User: A lone histidine sits in a loop among the strands of this site on the DUF2283 domain-containing protein from Bacillales. I have that target and a minibinder.

Target: MYVQKENEKINYDKEHDVLYIFIGPPRMAYEDEVSPGIFLRKDDDTDEVIGAIIMGYRKIDIDHLINVIPFQIDFKRINEQFIN

Starting binder: KKKVRPALEEIGDYRIELPRSNWDPNTYYLKVIIDPDELKYIPFEKNEVDYAIEELKKVIKESGEDLEKFDFEKIKERIKEIIKKIEEEEEKQ

Folding the sequences together gives this model.
């Protein structure tokens, strides 16, 4: 099973320009703001990074996102799907 | 597995938390949790609580829930109280 690609759930709030990334099964998480408006979702029990919340997504350079987000995500594909 | 965070409010399946920005001490977020993978963040500044409440109403309505289940005046006063407490703690430091 190709778990890495199929474990991701992406939600884009177009009205407020917020991208939500959820990795793996649904888990409660706390946030770790690693850059202004960019949050890592961390598992409440294990501190494992299980997603991200990106405010102002359209205004943020992809290279910056790649630098601060410690998991692989295809932002170009996300842009094609939700932004055009 | 006993990591428990205080909630601003819990109503039905909804949990509301109030995290604060690490980068701007005037910025707060209403974190609205309907499910571990269904949540919304509403950014607001400490003087914009009325705006935050209006956005909260939109989030609840969009999720299909009845606004009458929520006491928005109580939530609003709880937010103001928490922010005031945080500011008082900062003055002591």

How should I read the results of mutating the binder?

Model: Every structure and every shift in binding comes from computation, with no measurement to confirm it. Each round is compared with the baseline, the best design so far.

User: What is the expected affinity change for S21P+L39R+E55V?

Model: A large decrease, with no reliable bound structure. In the baseline, binder S21 hydrogen-bonds to target E33, L39 rests against target Y20 and F22, and E55 hydrogen-bonds to target H16. Removing both polar partners and putting a charge beside aromatic rings could each hurt.

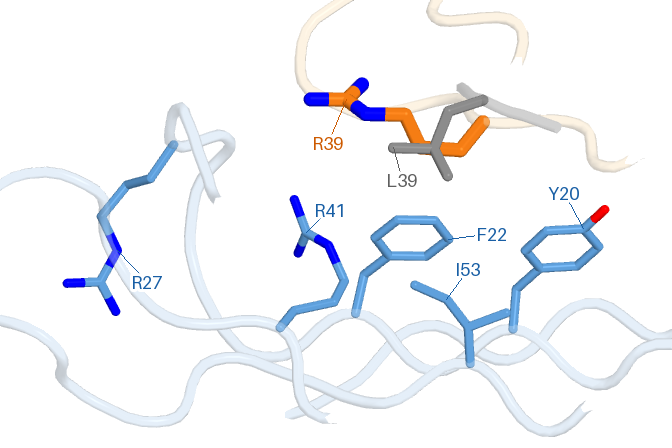
L39R is shown near target Y20, F22 and R41, with the old side chain gray, the new one orange and target residues blue. Dashes in these pictures mark polar contacts in a single prediction; only those that persist from model to model count as bonds in the text.

User: What is your verdict on Y29W+D37Y+E55D: help, hindrance or neither?

Model: A major predicted hindrance. Tryptophan keeps the tyrosine's contacts with target F39 and M55, but binder position 37 trades target F22 for R27. The shorter D55 loses the bond to target H16 and lies near target E15, where like charges may repel.

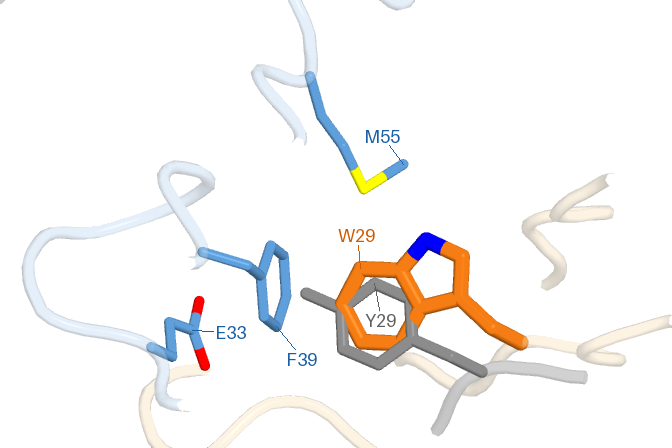
Y29W is shown with target E33, F39 and M55.

User: Will the target be bound less tightly after Y29F+K31R+E55V?

Model: Yes, far less tightly in the model. Binder F29 still meets target F39 and M55, and R31 retains the lysine's salt bridge to target E31 and hydrogen bond to the target A29 backbone. The clearest loss is valine's inability to bond with target H16, though that doesn't isolate the cause.

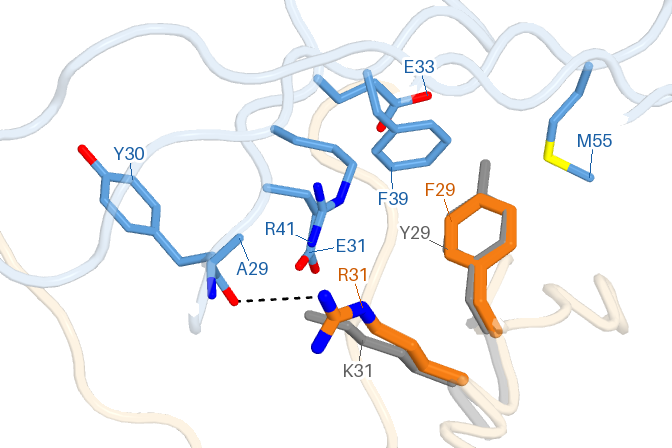
Y29F and K31R are shown with target A29, E31, F39 and M55.

User: Is P19E+Y29W+E55T likely to gain or lose affinity?

Model: It is predicted to lose a great deal. Binder P19 lies against target E31, so glutamate there brings two acids together. W29 keeps the same partners, while T55 only grazes target H16, perhaps because threonine is too short.

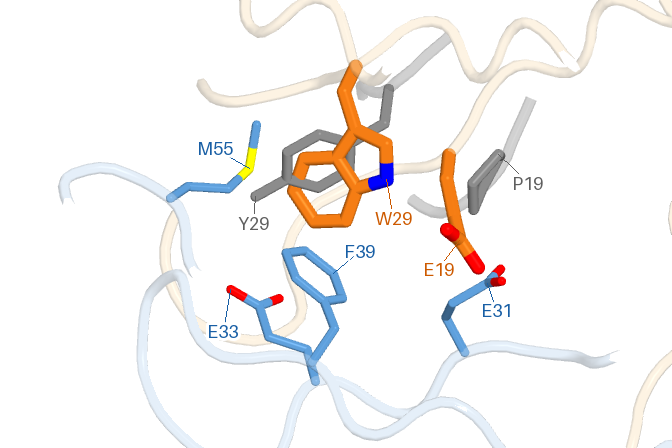
Y29W and P19E are shown with target E31, E33, F39 and M55.

User: True or false: R15K+L39F+E55R weakens binding.

Model: True, and severely, by prediction. No dependable pose emerges to explain it. Binder R15 has little contact to lose, but phenylalanine may crowd target Y20 and F22, and arginine reverses the charge facing target H16.

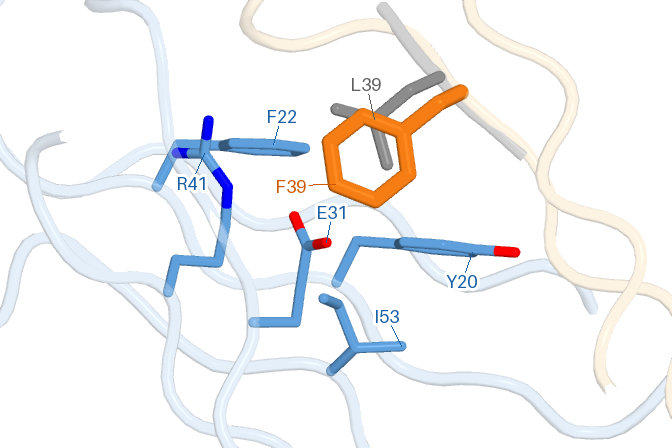
L39F is shown among target Y20, F22, R41 and I53.

User: Suppose someone swaps in W23F+L39V+E62Q. Is that an upgrade?

Model: Yes, a predicted upgrade, and all three enter the baseline. Binder F23 covers target E33, V34, S35 and P36 as tryptophan does, without its hydrogen bond. V39 touches target Y20 and F22 more lightly, and binder K40 exchanges a salt bridge with target D13 for contact with Y20. Q62 removes a negative charge near target E15, a plausible benefit, though the credit can't be divided.

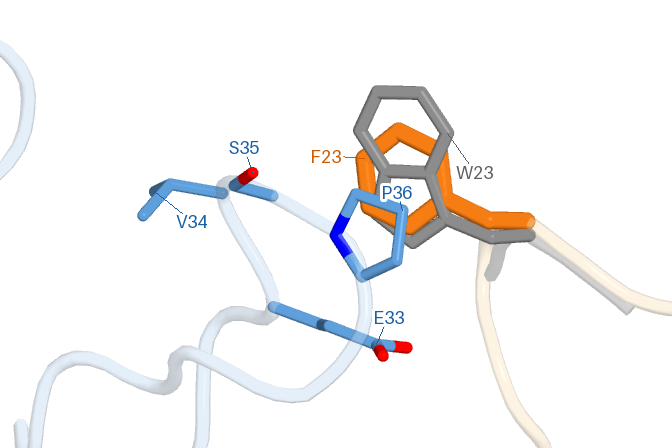
W23F is shown beside target E33, V34, S35 and P36.

User: What affinity change is expected from S21N?

Model: A large decrease. The serine's hydrogen bond to target E33 disappears, and the binder also loses contacts with target R27, M28 and R41. Asparagine can donate hydrogen bonds too, so its greater length probably fits this loop poorly.

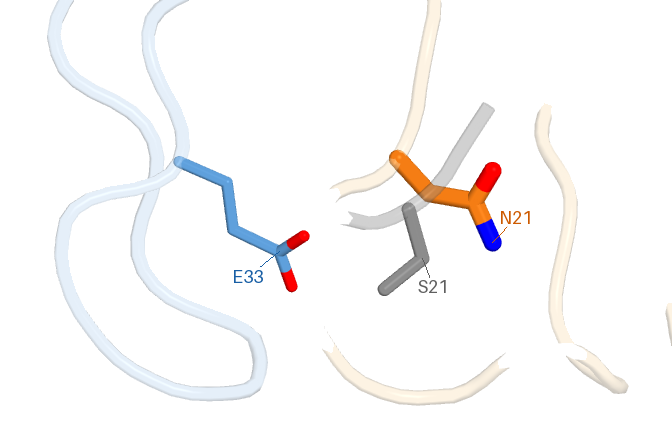
S21N is shown next to target E33.

User: Does K1G+R5I+Y28F help, hinder or neither?

Model: Neither, according to the prediction, so the baseline stays. Binder G1 and I5 merely brush target Y30 and E31, and the residues they replace contribute little here. Position 28 has no lasting contact with either ring.

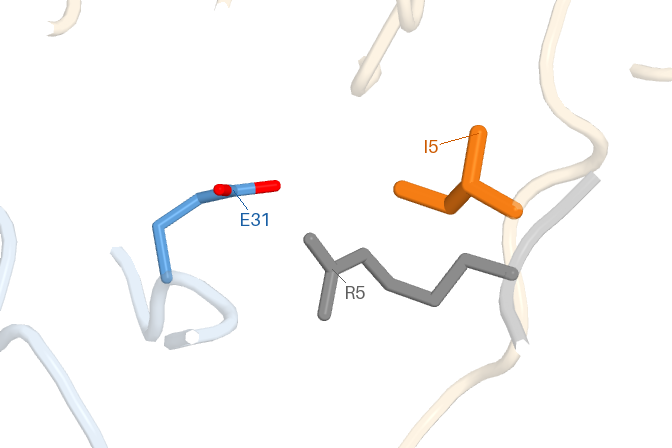
R5I is shown near target E31, with the old binder laid onto the new pose.

User: Does K2H+P36D+Y41R loosen the hold on the target?

Model: Yes, drastically in the prediction, leaving no trustworthy pose. Binder K2 is peripheral, but P36 nestles against target P26, R27 and M28, and Y41 against target E31, I53 and M55. Arginine beside those last two greasy side chains is a plausible culprit.

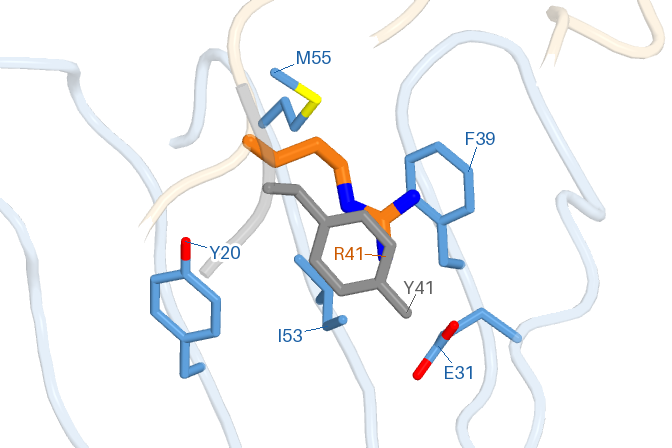
Y41R is shown with target Y20, E31, F39, I53 and M55.

User: Assess whether F23A is likely to gain or lose affinity.

Model: Likely to lose it, the model says. Of the target stretch from E33 to P36, alanine packs against only P36. It gains a backbone hydrogen bond to target E33, but neighboring binder N22 loses part of its hold on that residue. A broad ring seems to serve this surface better.

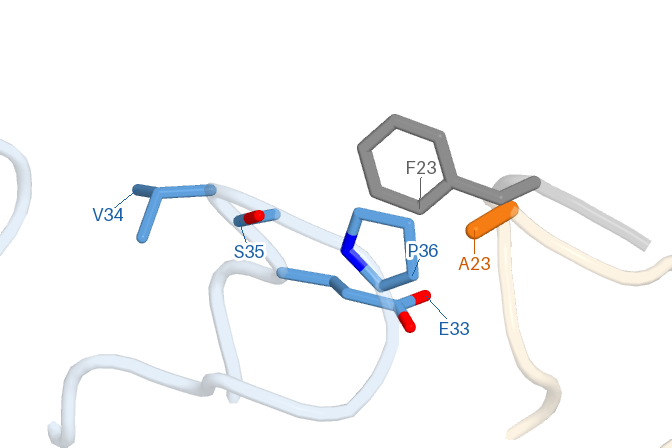
F23A is shown against target E33, V34, S35 and P36.

User: True or false: Y41L makes a weaker binder.

Model: False, it is predicted to be stronger and joins the baseline. Leucine gives up the hydrogen bond to target E31, keeps the backbone bond to target Y20, and adds target F39 to its contacts with I53 and M55. Filling this hydrophobic patch apparently matters more than reaching the acid.

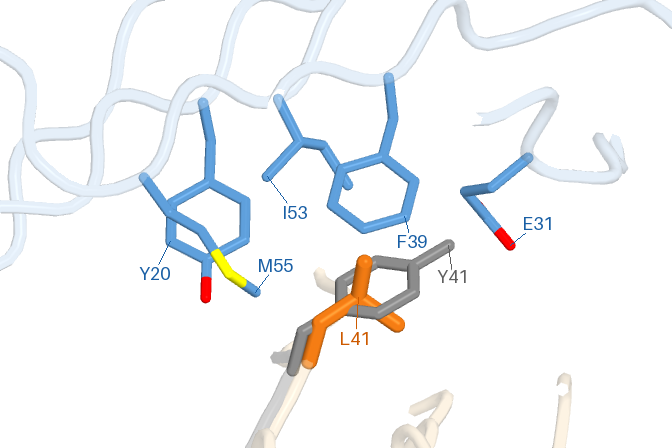
Y41L is shown with target Y20, E31, F39, I53 and M55.

User: Would swapping in K1G+K58D+S63E be an upgrade?

Model: More of a wash in the prediction, and it isn't kept. Binder K58 loses its salt bridge to target E15, which suggests that pair is dispensable. Positions 1 and 63 have no steady contact before or after.

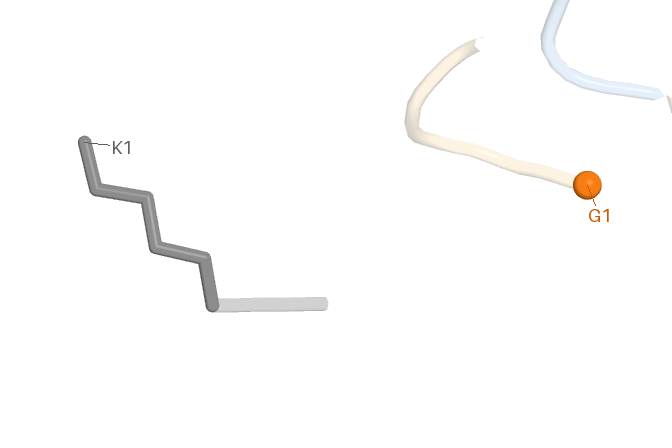
K1G is shown with the old binder laid onto the new pose and no target residue near enough to draw.

User: What is the expected affinity change for K31P?

Model: A large decrease. Binder K31 pairs with target E31 and hydrogen-bonds to the target A29 backbone, and proline does neither. Lacking a backbone NH, proline may also distort the binder strand, which could explain why nearby Y29 loses contact with target E33.

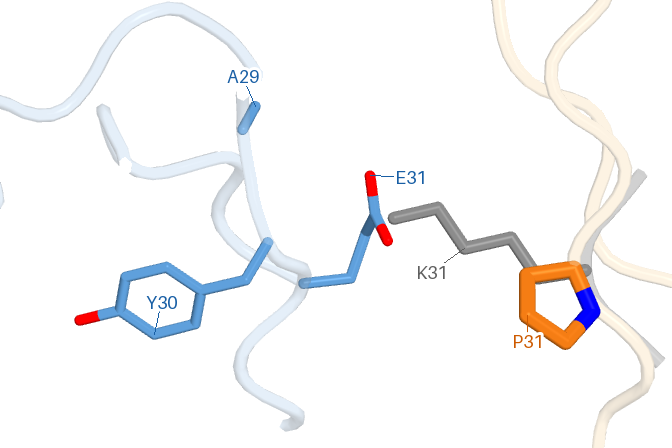
K31P is shown with target A29, Y30 and E31.

User: And your verdict on P36D alone?

Model: Neither help nor hindrance, as computed, so proline stays. Aspartate keeps target M28 but loses P26, R27 and the backbone bond to target R41. Binder D37 also lets go of target K9, while V39 settles against target F22. The contacts don't explain why so much loss costs so little.

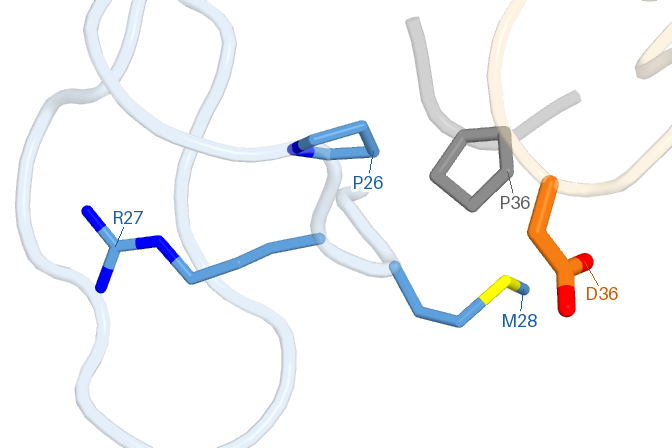
P36D is shown beside target P26, R27 and M28.

User: Will the target be held less tightly after P36D+E55A+K58D?

Model: Yes, less tightly in the model. Binder D36 only skims target P26, D58 has no bridge to target E15, and A55 cannot bond to target H16. Since P36D and K58D each appear in a neutral round, suspicion falls on E55A, although the combination could be responsible.

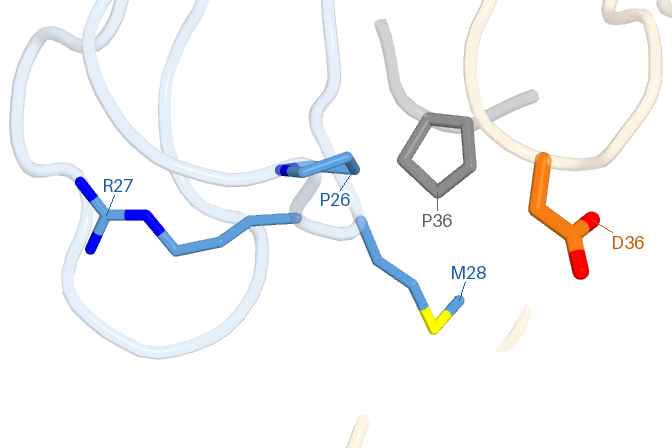
P36D is shown with target P26, R27 and M28.

User: Is K1G+E45H+K58D likely to gain or lose affinity?

Model: It is predicted to gain, and becomes the baseline. Binder G1 just brushes target D47, H45 and D58 make no steady contact, and V39 now packs against target F22. E45H distinguishes this from the neutral set containing S63E, but it is never tried alone, and the contacts offer no clear explanation.

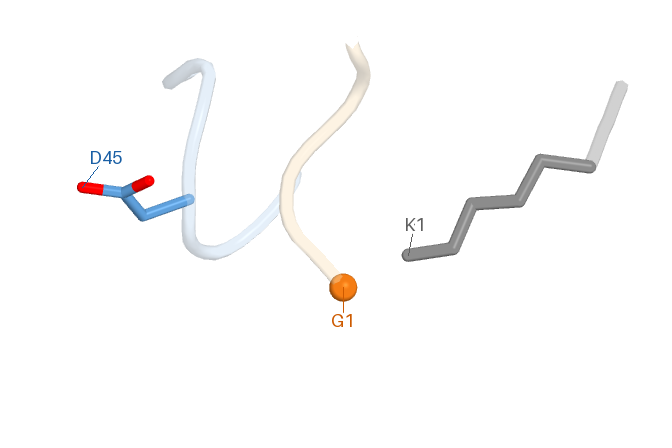
K1G is shown near target D45, with the old binder laid onto the new pose.

User: True or false: D37V+E38R+E55K weakens binding.

Model: True, by prediction. Binder V37 still touches target F22 and P26 but loses the aspartate's salt bridge and backbone bond to target K9. R38 finds no partner, and K55 no longer bonds to target H16. Either lost polar anchor could account for the drop.

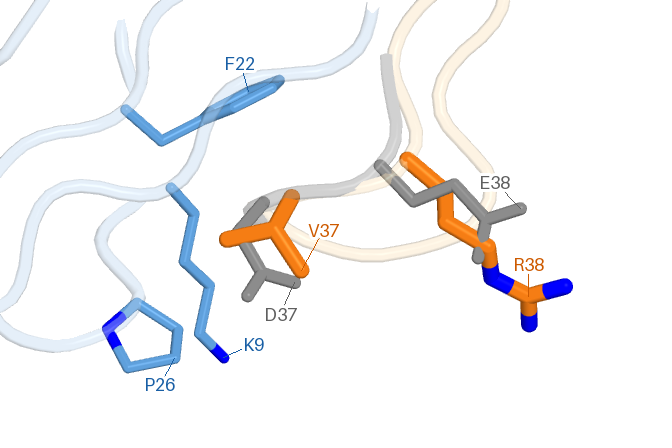
D37V and E38R are shown with target K9, F22 and P26.

User: Suppose V4P goes in. Is that an upgrade?

Model: No, a predicted wash, and valine stays. Neither residue makes steady contact with the target, and this binder loop seems to tolerate proline's rigidity.

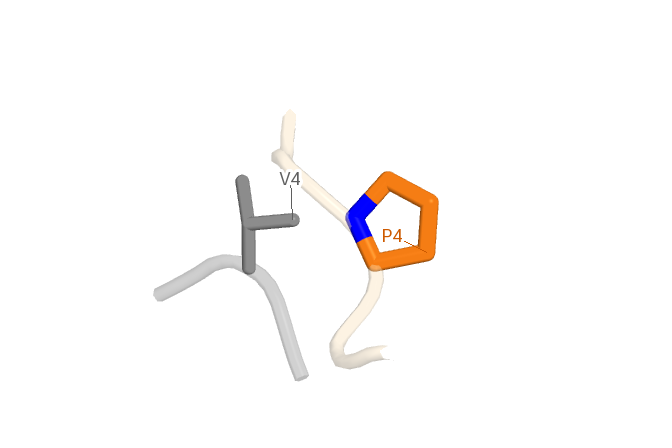
V4P is shown with the old binder laid onto the new pose and no target residue within drawing range.

User: What affinity change is expected for R5G+K31L+K40R?

Model: A decrease. In this baseline, binder R5 lies against target Y30 and pairs with target D44, and glycine loses both. L31 touches target E31 but forms neither the salt bridge nor the bond to target A29. R40 keeps the contact with target Y20. The loss at 31 echoes K31P, though R5G may contribute.

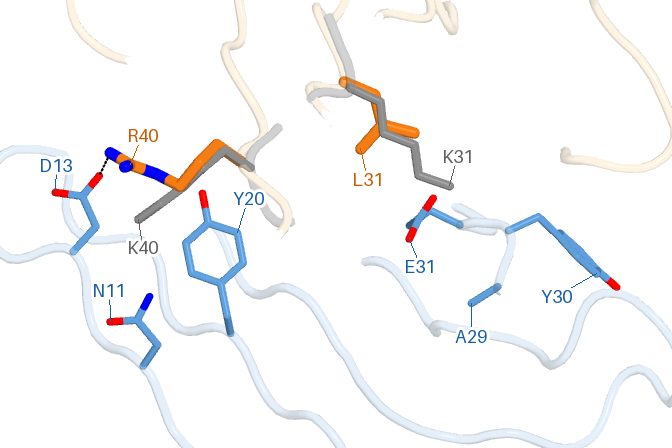
K31L and K40R are shown with target D13, Y20, A29 and E31.

User: Which design comes out best, and what does this target want?

Model: The best carries K1G+W23F+L39V+Y41L+E45H+K58D+E62Q and is predicted to bind far better than the start, with a confidently modelled interface.

Final binder: GKKVRPALEEIGDYRIELPRSNFDPNTYYLKVIIDPDEVKLIPFHKNEVDYAIEELKDVIKQSGEDLEKFDFEKIKERIKEIIKKIEEEEEKQ

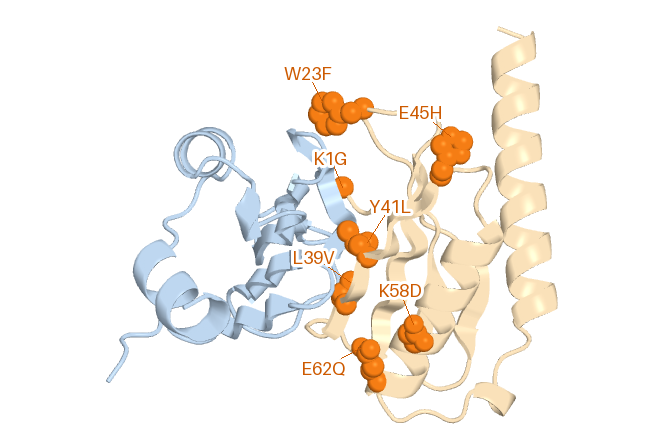
The final complex is shown with the target pale blue, the binder pale orange and side chains that differ from the start as orange spheres.

The predictions favor a hydrophobic center ringed by well-fitted polar contacts. At binder position 41, leucine suits target F39, I53 and M55 better than tyrosine, with binder Y29 alongside. Position 23 favors a ring over alanine for covering target E33 to P36. Valine at 39 fits against target F22, while arginine and phenylalanine there appear only in strongly disfavored combinations.

Around that center, single mutations support serine at 21 for target E33 and lysine at 31 for target E31 and the A29 backbone. Glutamate at 55 facing target H16 and aspartate at 37 facing target K9 also look worth keeping: every round replacing either fares worse, though always with other mutations present. Binder positions 1, 4, 36 and 58 appear more forgiving.

The predictions argue against asparagine at 21 and proline at 31. More tentatively, they discourage a charge in the hydrophobic patch, or an acid at 19 or 62 close to target E31 or E15.